Interviewer: The target is the ferredoxin-type protein NapF: MVLSTRTRRGFLTGSSSDDPAAIFPPERMLPPGATETSVRSCSGCGACVEACPTKIISIRSGAPTVDFRLGECTFCGQCAERCPEDVFPAGTADSFAHHAVIDDGCLANNYVDCQACRDSCPVGAIRFWPRLGGPFVPELDAHACTGCGACISVCPADAIAMKPRHREATHV

The starting design is a 68-residue minibinder: DLEEYIEVFKDDPEGREFVEMLREYYRKGDKELKRKILQLIVKILERYRKNPRARRLFKRAVRFLMRN

Predicted starting complex, target first:
């Protein structure tokens, strides 16, 4: 396995073999409402880039890409409204097909008191729990997480990454 | 290079303290100073929530400190 102890030092966040940060999606981070199929309609015009109020969208390889290190998605729908193509066929969405994961580079996990990710989370998906001999440590509820990236943009240690959500069939 | 840090944090006494402690850490690498710098970053982080340059510099500083 490539993600064993050797990659822990050279990895983005110092992750171990089962570390959430070791599980990166191979595909781009797309704006809410866009899919790998629908982005093929992108003309590269940049209307979504200009419309995004948090300036987290850029055009890469002919498609819109979100970078949560720059800021969060507010689910405002401006990118979908301004797009002149069929990149957003059903409009916007109110959640992403991914959720955040907190890895072992977290300052709290390294005995520095920090709760920035909890304070930034608009849906309360992150709780902090006591432990012996150190500051409280975070736990993220993947089911509550919208994937908005607010916690990523504020994390001073870059210890939070996105993991693709497994699709579950749901009945109406 | 601390020049951008000085520019961004010059108007906040605790921001200036952060920059001076970071400068001192570049010189001597003291573990206790590292912890104090990280705690100070966390303390003032929210003041700079809407400042992308400051957030980027905080992340750069944390990355540097955690490697050493």
């Amino acid at each position: 396995m490539v993600l064993s102890t050797r990659t822990r030092r050279g990895f983005l966040t110092g992750s171990s073999s089962d570390d959430p940060a070791a599980i990166f999606p191979p595909e781009r981070m797309l704006p809410p409402g866009a899919t790998e199929t629908s982005v093929r309609s992108c003309s590269g015009c940049g209307a979504c880039v200009e419309a995004c109020p948090t300036k987290i969208i850029s055009i890469r390889s002919g498609a819109p890409t979100v970078d949560f290190r720059l800021g969060e998605c507010t689910f405002c729908g401006q990118c979908a409204e301004r797009c002149p193509e069929d990149v957003f066929p059903a409009g916007t969405a109110d959640s992403f097909a991914h959720h955040a994961v907190i890895d072992d580079g977290c300052l709290a996990n390294n005995y520095v008191d920090c709760q920035a990710c909890r304070d930034s989370c608009p849906v309360g998906a992150i709780r902090f729990w006591p432990r012996l001999g150190g500051p409280f440590v975070p736990e993220l509820d993947a089911h509550a997480c919208t994937g908005c990236g607010a916690c990523i943009s504020v994390c001073p240690a870059d210890a939070i990454a996105m993991k693709p959500r497994h699709r579950e069939a749901t009945h109406v | 290079d601390l020049e951008e840090y000085i520019e961004v944090f010059k108007d906040d006494p605790e921001g200036r303290e952060f920059v001076e402690m970071l400068r001192e850490y570049y010189r001597k690498g003291d573990k206790e100073l590292k912890r104090k710098i990280l705690q100070l970053i966390v303390k003032i982080l929210e003041r700079y929530r809407k400042n992308p340059r400051a957030r980027r510099l905080f992340k750069r500083a944390v990355r540097f400190l955690m490697r050493n």

How does it sit?

Designer: On the binder's third helix, R35 hydrogen-bonds to the backbone of NapF's Y111, while L38, V42 and L45 rest against NapF's V112, C114 and P156, respectively. On the fourth, K59 and R63 form salt bridges with target D158, V62 lies against target P156 and A157, and M66 covers target L107 and N110. These structures and every effect on binding are computed predictions, not measurements.

Interviewer: What would you expect the binder mutations I41L and M66I to do?

Designer: Probably weaken binding greatly. Position 41 grazes target P156 either way, but I66 loses target N110 and only brushes L107. Isoleucine may lack methionine's reach, though neither mutation is isolated.

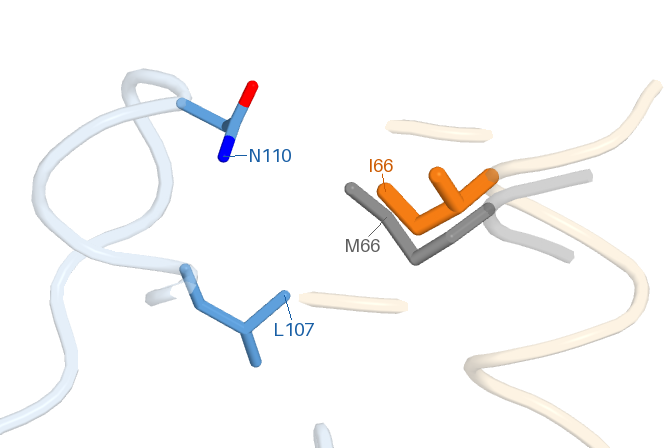
M66I beside L107 and N110, with the old side chain gray, the new one orange and target residues blue. Dashes in these pictures mark polar contacts in a single prediction; the text counts only contacts that most of the models share.

Interviewer: Would L38K hurt?

Designer: Yes, it's predicted to hurt badly. Leucine sits against target V112, whereas the lysine candidate cannot be placed reliably. A charge probably suits that nonpolar patch poorly.

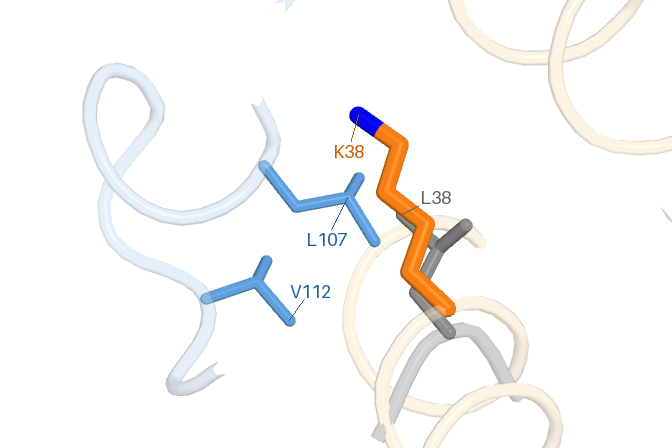
L38K with target L107 and V112.

Interviewer: How's binding affected by K59R?

Designer: Positively, in the prediction, making this the baseline. Arginine keeps the contact with target P156 and the D158 salt bridge, but drops lysine's hydrogen bond to the I152 backbone. Its broader charged group may suit aspartate, though the contacts don't explain the gain.

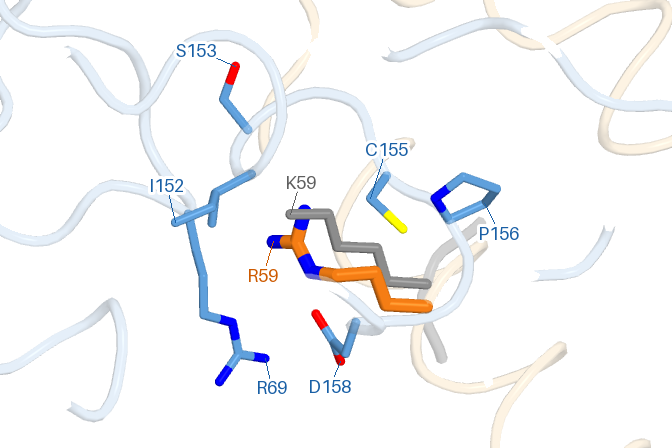
K59R with target I152, P156 and D158.

Interviewer: Should R35P with L45R bind more tightly than that baseline?

Designer: No, predicted binding is far weaker, with no dependable pose. In the baseline, R35 skims target Y111 and L45 rests on P156. Proline could disturb the helix, and arginine puts charge at a hydrophobic contact.

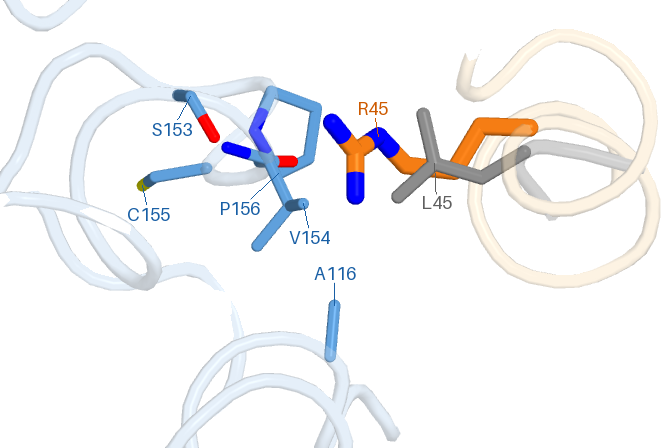
L45R overlaid on the earlier pose, with target V154 and P156.

Interviewer: Would Q39V with I41Y be preferred?

Designer: No, the predictions strongly favor the baseline. Q39 and I41 only graze target V112 and P156, respectively, yet this candidate's placement is uncertain. Tyrosine might crowd the interface, or valine weaken the helix.

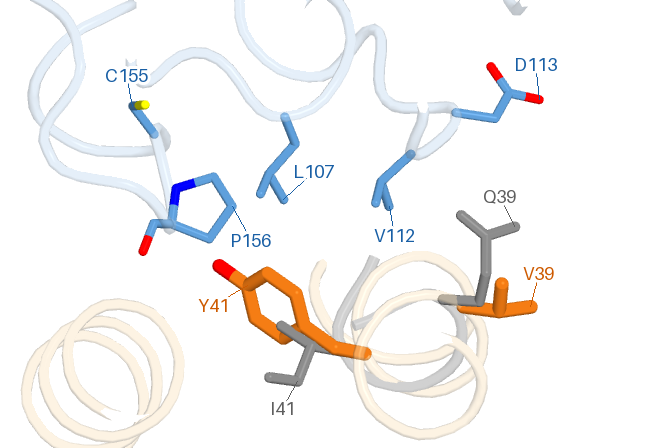
Q39V and I41Y overlaid on the earlier pose, with target V112 and P156.

Interviewer: What do you expect from Q39W with L45M?

Designer: Probably much weaker binding. W39 brushes target D113 as well as V112, and M45 stays on P156. Binder R59 gains hydrogen bonds to the target backbone at I152 and S153, while binder R55 loses its bond to L70. That mixed exchange leaves the cause unclear.

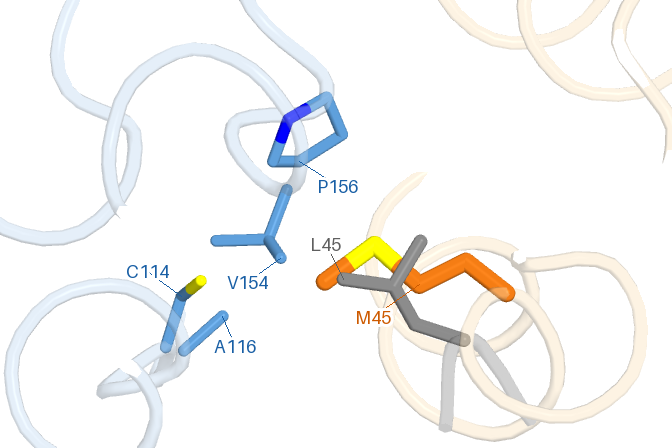
L45M with target C114, V154 and P156.

Interviewer: Would K28R with D30G hurt?

Designer: No, likely no real effect, so the baseline stays. Neither loop position holds on to NapF before or after. Binder R59 picks up contact with target R69, without evident benefit.

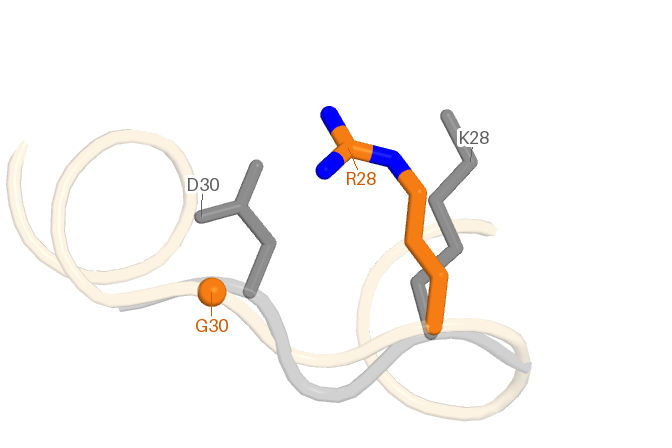
K28R and D30G, with no target residue near enough to draw.

Interviewer: How does V42E affect binding?

Designer: Very negatively, by prediction. Valine lies against target C114, and with glutamate the pose becomes uncertain. Burying a carboxylate there is probably costly.

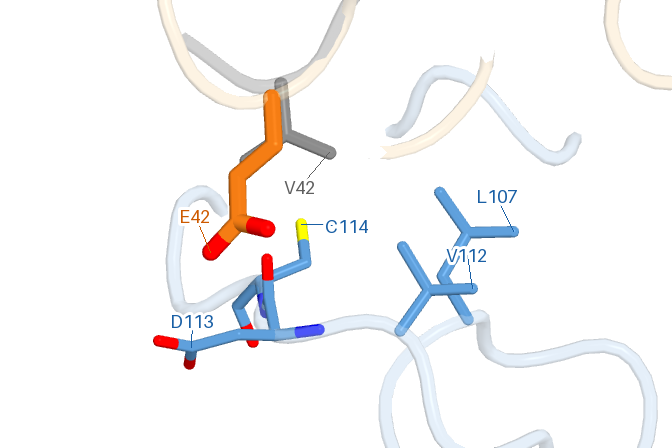
V42E overlaid on the earlier pose, with target D113 and C114.

Interviewer: Is Q39D with R59M expected to bind more tightly?

Designer: No, far more weakly, and without a clear placement. Methionine cannot keep arginine's salt bridge to target D158, and aspartate brings charge near target V112. Either could contribute.

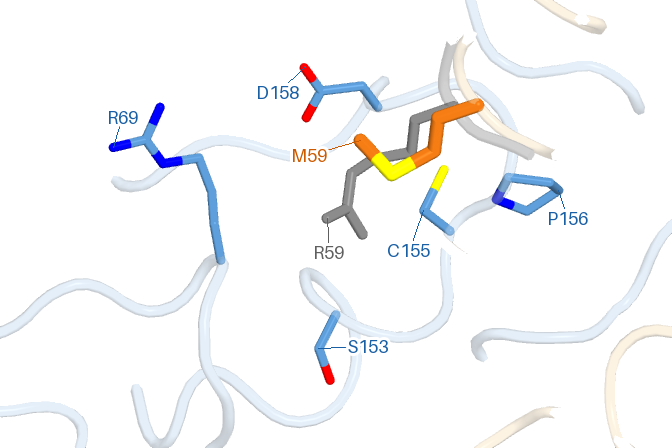
R59M with target P156 and D158.

Interviewer: Would R35M with P52R be preferred?

Designer: Yes, it should bind better, and both mutations carry forward. M35 settles against target V112, where arginine only skimmed Y111. Unlike proline, R52 reaches NapF, lying against L70 and hydrogen-bonding to the backbones of T54, K55 and L70. Binder R55 also gains a bond to target R69. Both changes plausibly help.

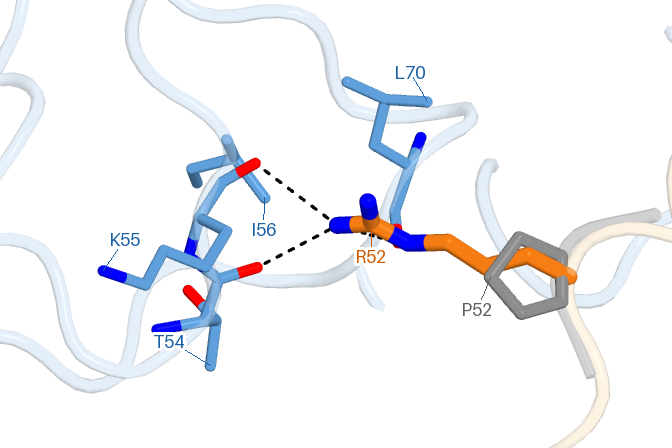
P52R with target T54, K55 and L70.

Interviewer: What should M35V with L38Y do to binding?

Designer: Probably weaken it. The shorter V35 scarcely reaches target V112, while Y38 keeps V112 and adds L107. Lost methionine packing or the ring's bulk may outweigh that addition.

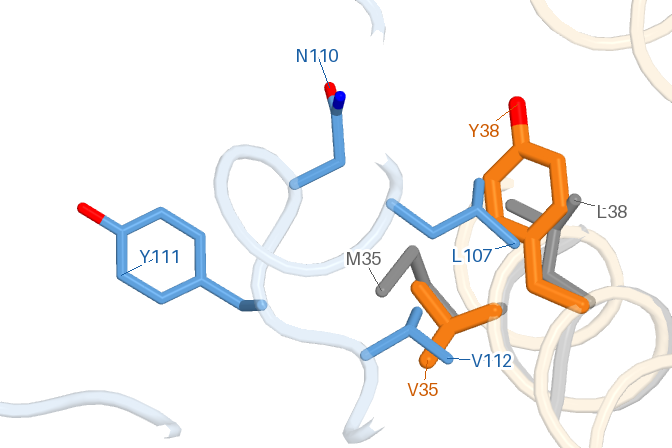
M35V and L38Y with target L107 and V112.

Interviewer: Would Q39D with L45Y hurt?

Designer: Yes, the predicted loss is large. Y45 spreads from target P156 onto V154 and C155, but D39 loosens the contact Q39 now makes with V112, and binder R55 loses its bond to target R69. A wider footprint at one position need not help overall.

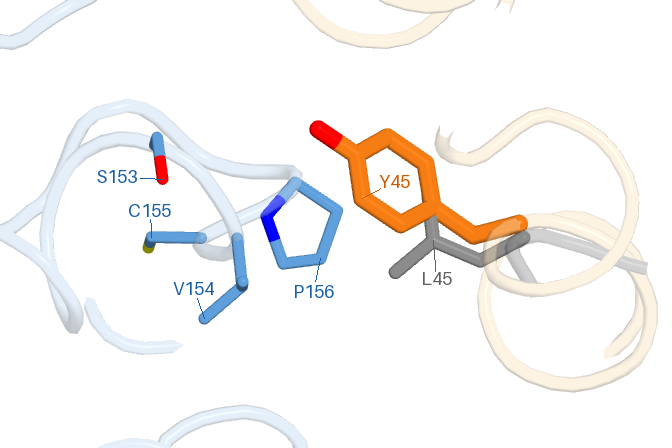
L45Y with target V154, C155 and P156, the old binder overlaid on the new pose.

Interviewer: How's binding affected by Q39S?

Designer: It isn't, really, in the prediction, so Q39 stays. Serine has less contact with target V112, while binder M35 gains contact with target Y111. Glutamine's packing seems dispensable, or is compensated.

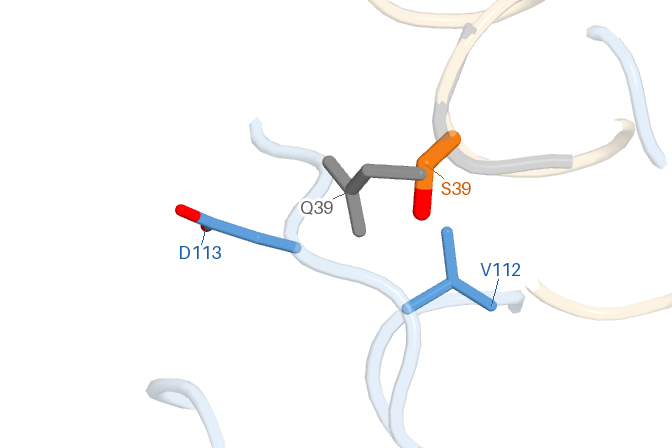
Q39S with target V112 and D113.

Interviewer: Should V62I bind more tightly than the baseline?

Designer: No, modelled binding is weaker. Isoleucine keeps target P156 and A157 and adds L107, and binder R59 gains a bond to the target's C155 backbone. Those contacts don't explain the loss; perhaps the space fits valine better.

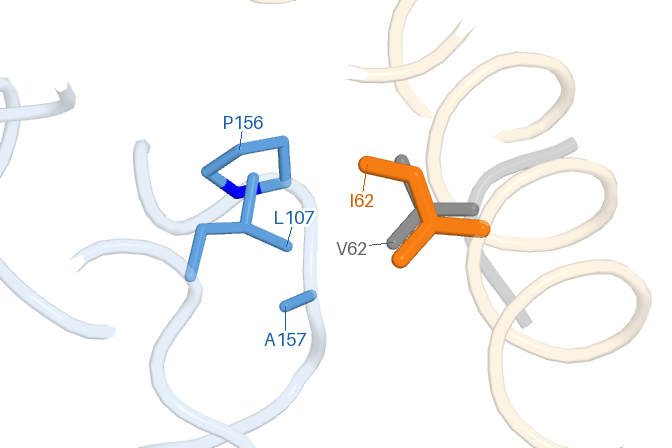
V62I with target L107, P156 and A157.

Interviewer: Would D30S with R49I be preferred?

Designer: Yes, it's predicted to bind better and becomes the baseline. Position 30 stays out of contact, but I49, in a loop, meets target V154 where arginine had no lasting partner. That hydrophobic pairing is the likelier cause, though it isn't isolated.

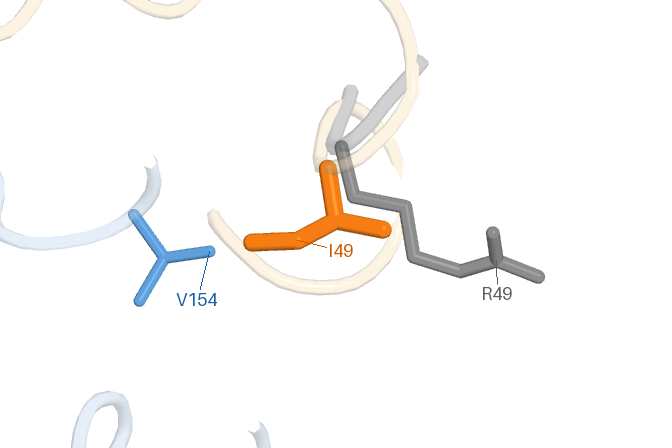
R49I with target V154.

Interviewer: What would you expect of M35Q with V62F?

Designer: Probably far weaker binding, and the pose is unreliable. Glutamine is more polar than the methionine on target V112, and phenylalanine may be too large for valine's place on target P156 and A157.

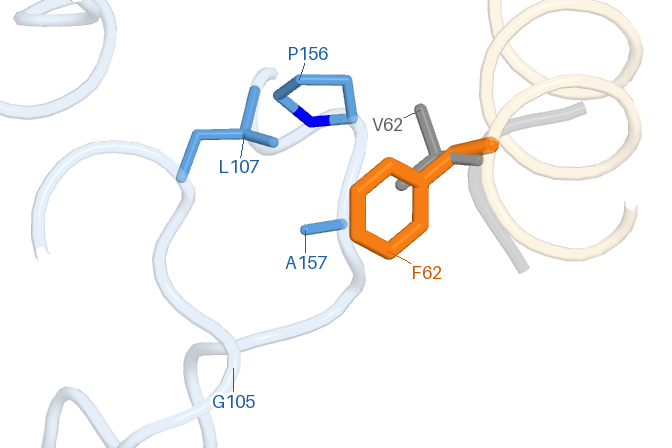
V62F with target L107, P156 and A157.

Interviewer: Would R52Y with R59Y hurt?

Designer: Yes, it's expected to hurt greatly. Y52 still touches target L70 but loses the backbone bonds to T54 and L70. Y59 keeps only target P156, giving up the D158 salt bridge and the backbone bonds R59 now makes to R69 and S153. Rings apparently cannot replace that polar network.

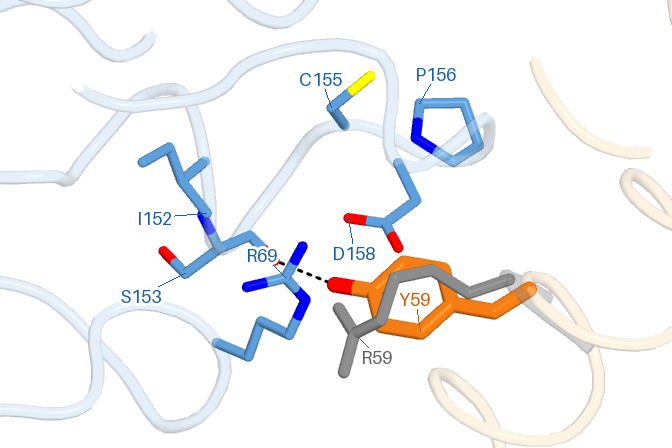
R59Y with target R69, S153, P156 and D158.

Interviewer: How's binding affected by L38F with R59K?

Designer: Negatively, by a wide predicted margin. F38 adds target L107 to V112. K59 retains the D158 salt bridge but loses the bonds to target R69 and S153, and binder R55 also lets go of R69. Charge alone may not suffice, though the ring could share the blame.

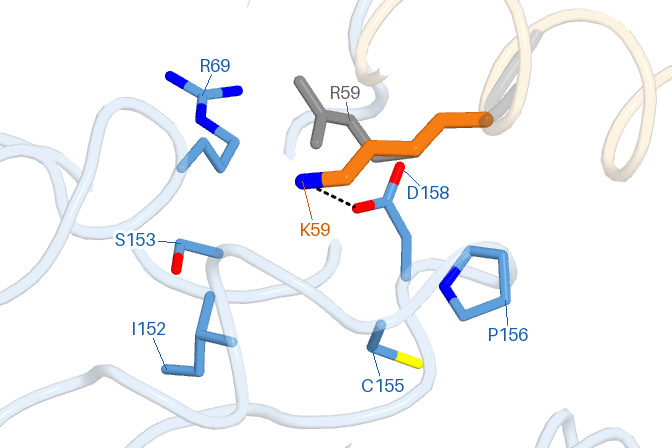
R59K with target R69, S153 and D158, the old binder overlaid on the new pose.

Interviewer: Should R52P with R59K bind more tightly?

Designer: No, computed binding is far weaker. Restoring these starting residues removes position 52's hold on target T54 and L70, and position 59's bonds to R69 and S153. Binder R55 again loses target R69. The salt bridge survives, suggesting that the arginines' other contacts matter.

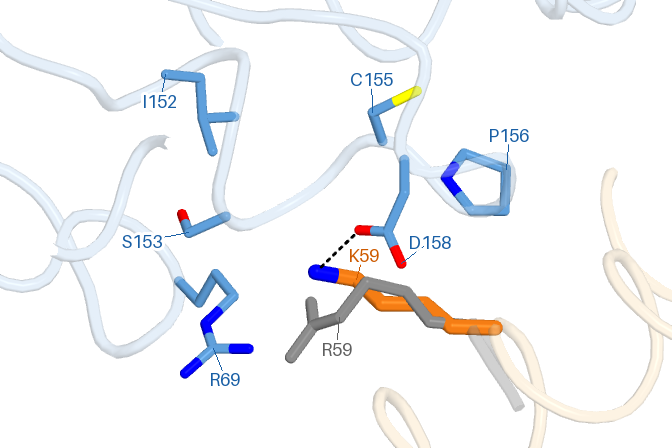
R59K with target R69, S153 and D158.

Interviewer: Which design comes out best overall?

Designer: The one carrying D30S, R35M, R49I, P52R and K59R, predicted to bind far better than the start, with a confidently modelled interface: DLEEYIEVFKDDPEGREFVEMLREYYRKGSKELKMKILQLIVKILERYIKNRRARRLFRRAVRFLMRN

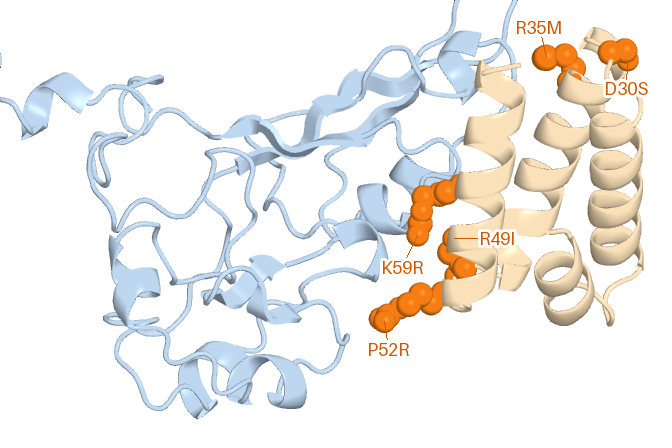
The final complex, with the target pale blue, the binder pale orange and side chains changed from the start as orange spheres.

Interviewer: So what does NapF want from a binder?

Designer: The predictions favor nonaromatic hydrophobic side chains: binder M35 and L38 on target V112, V42 on C114, L45 on P156, I49 on V154, V62 on P156 and A157, and M66 reaching N110. They also favor arginines along the fourth helix that hydrogen-bond to the target's backbone: R52 to T54 and L70, R55 to R69, L70 and S153, and R59 to R69 and S153, alongside its salt bridge to D158.

They disfavor lysine at binder position 38, glutamate at 42 and even a modest enlargement of V62. Candidates with aromatic rings at the interface, proline at 35, or replacements for R52 or R59 also fare poorly, though that evidence comes from paired mutations. The predicted preference is for closely fitting nonpolar contacts beside a network of arginines.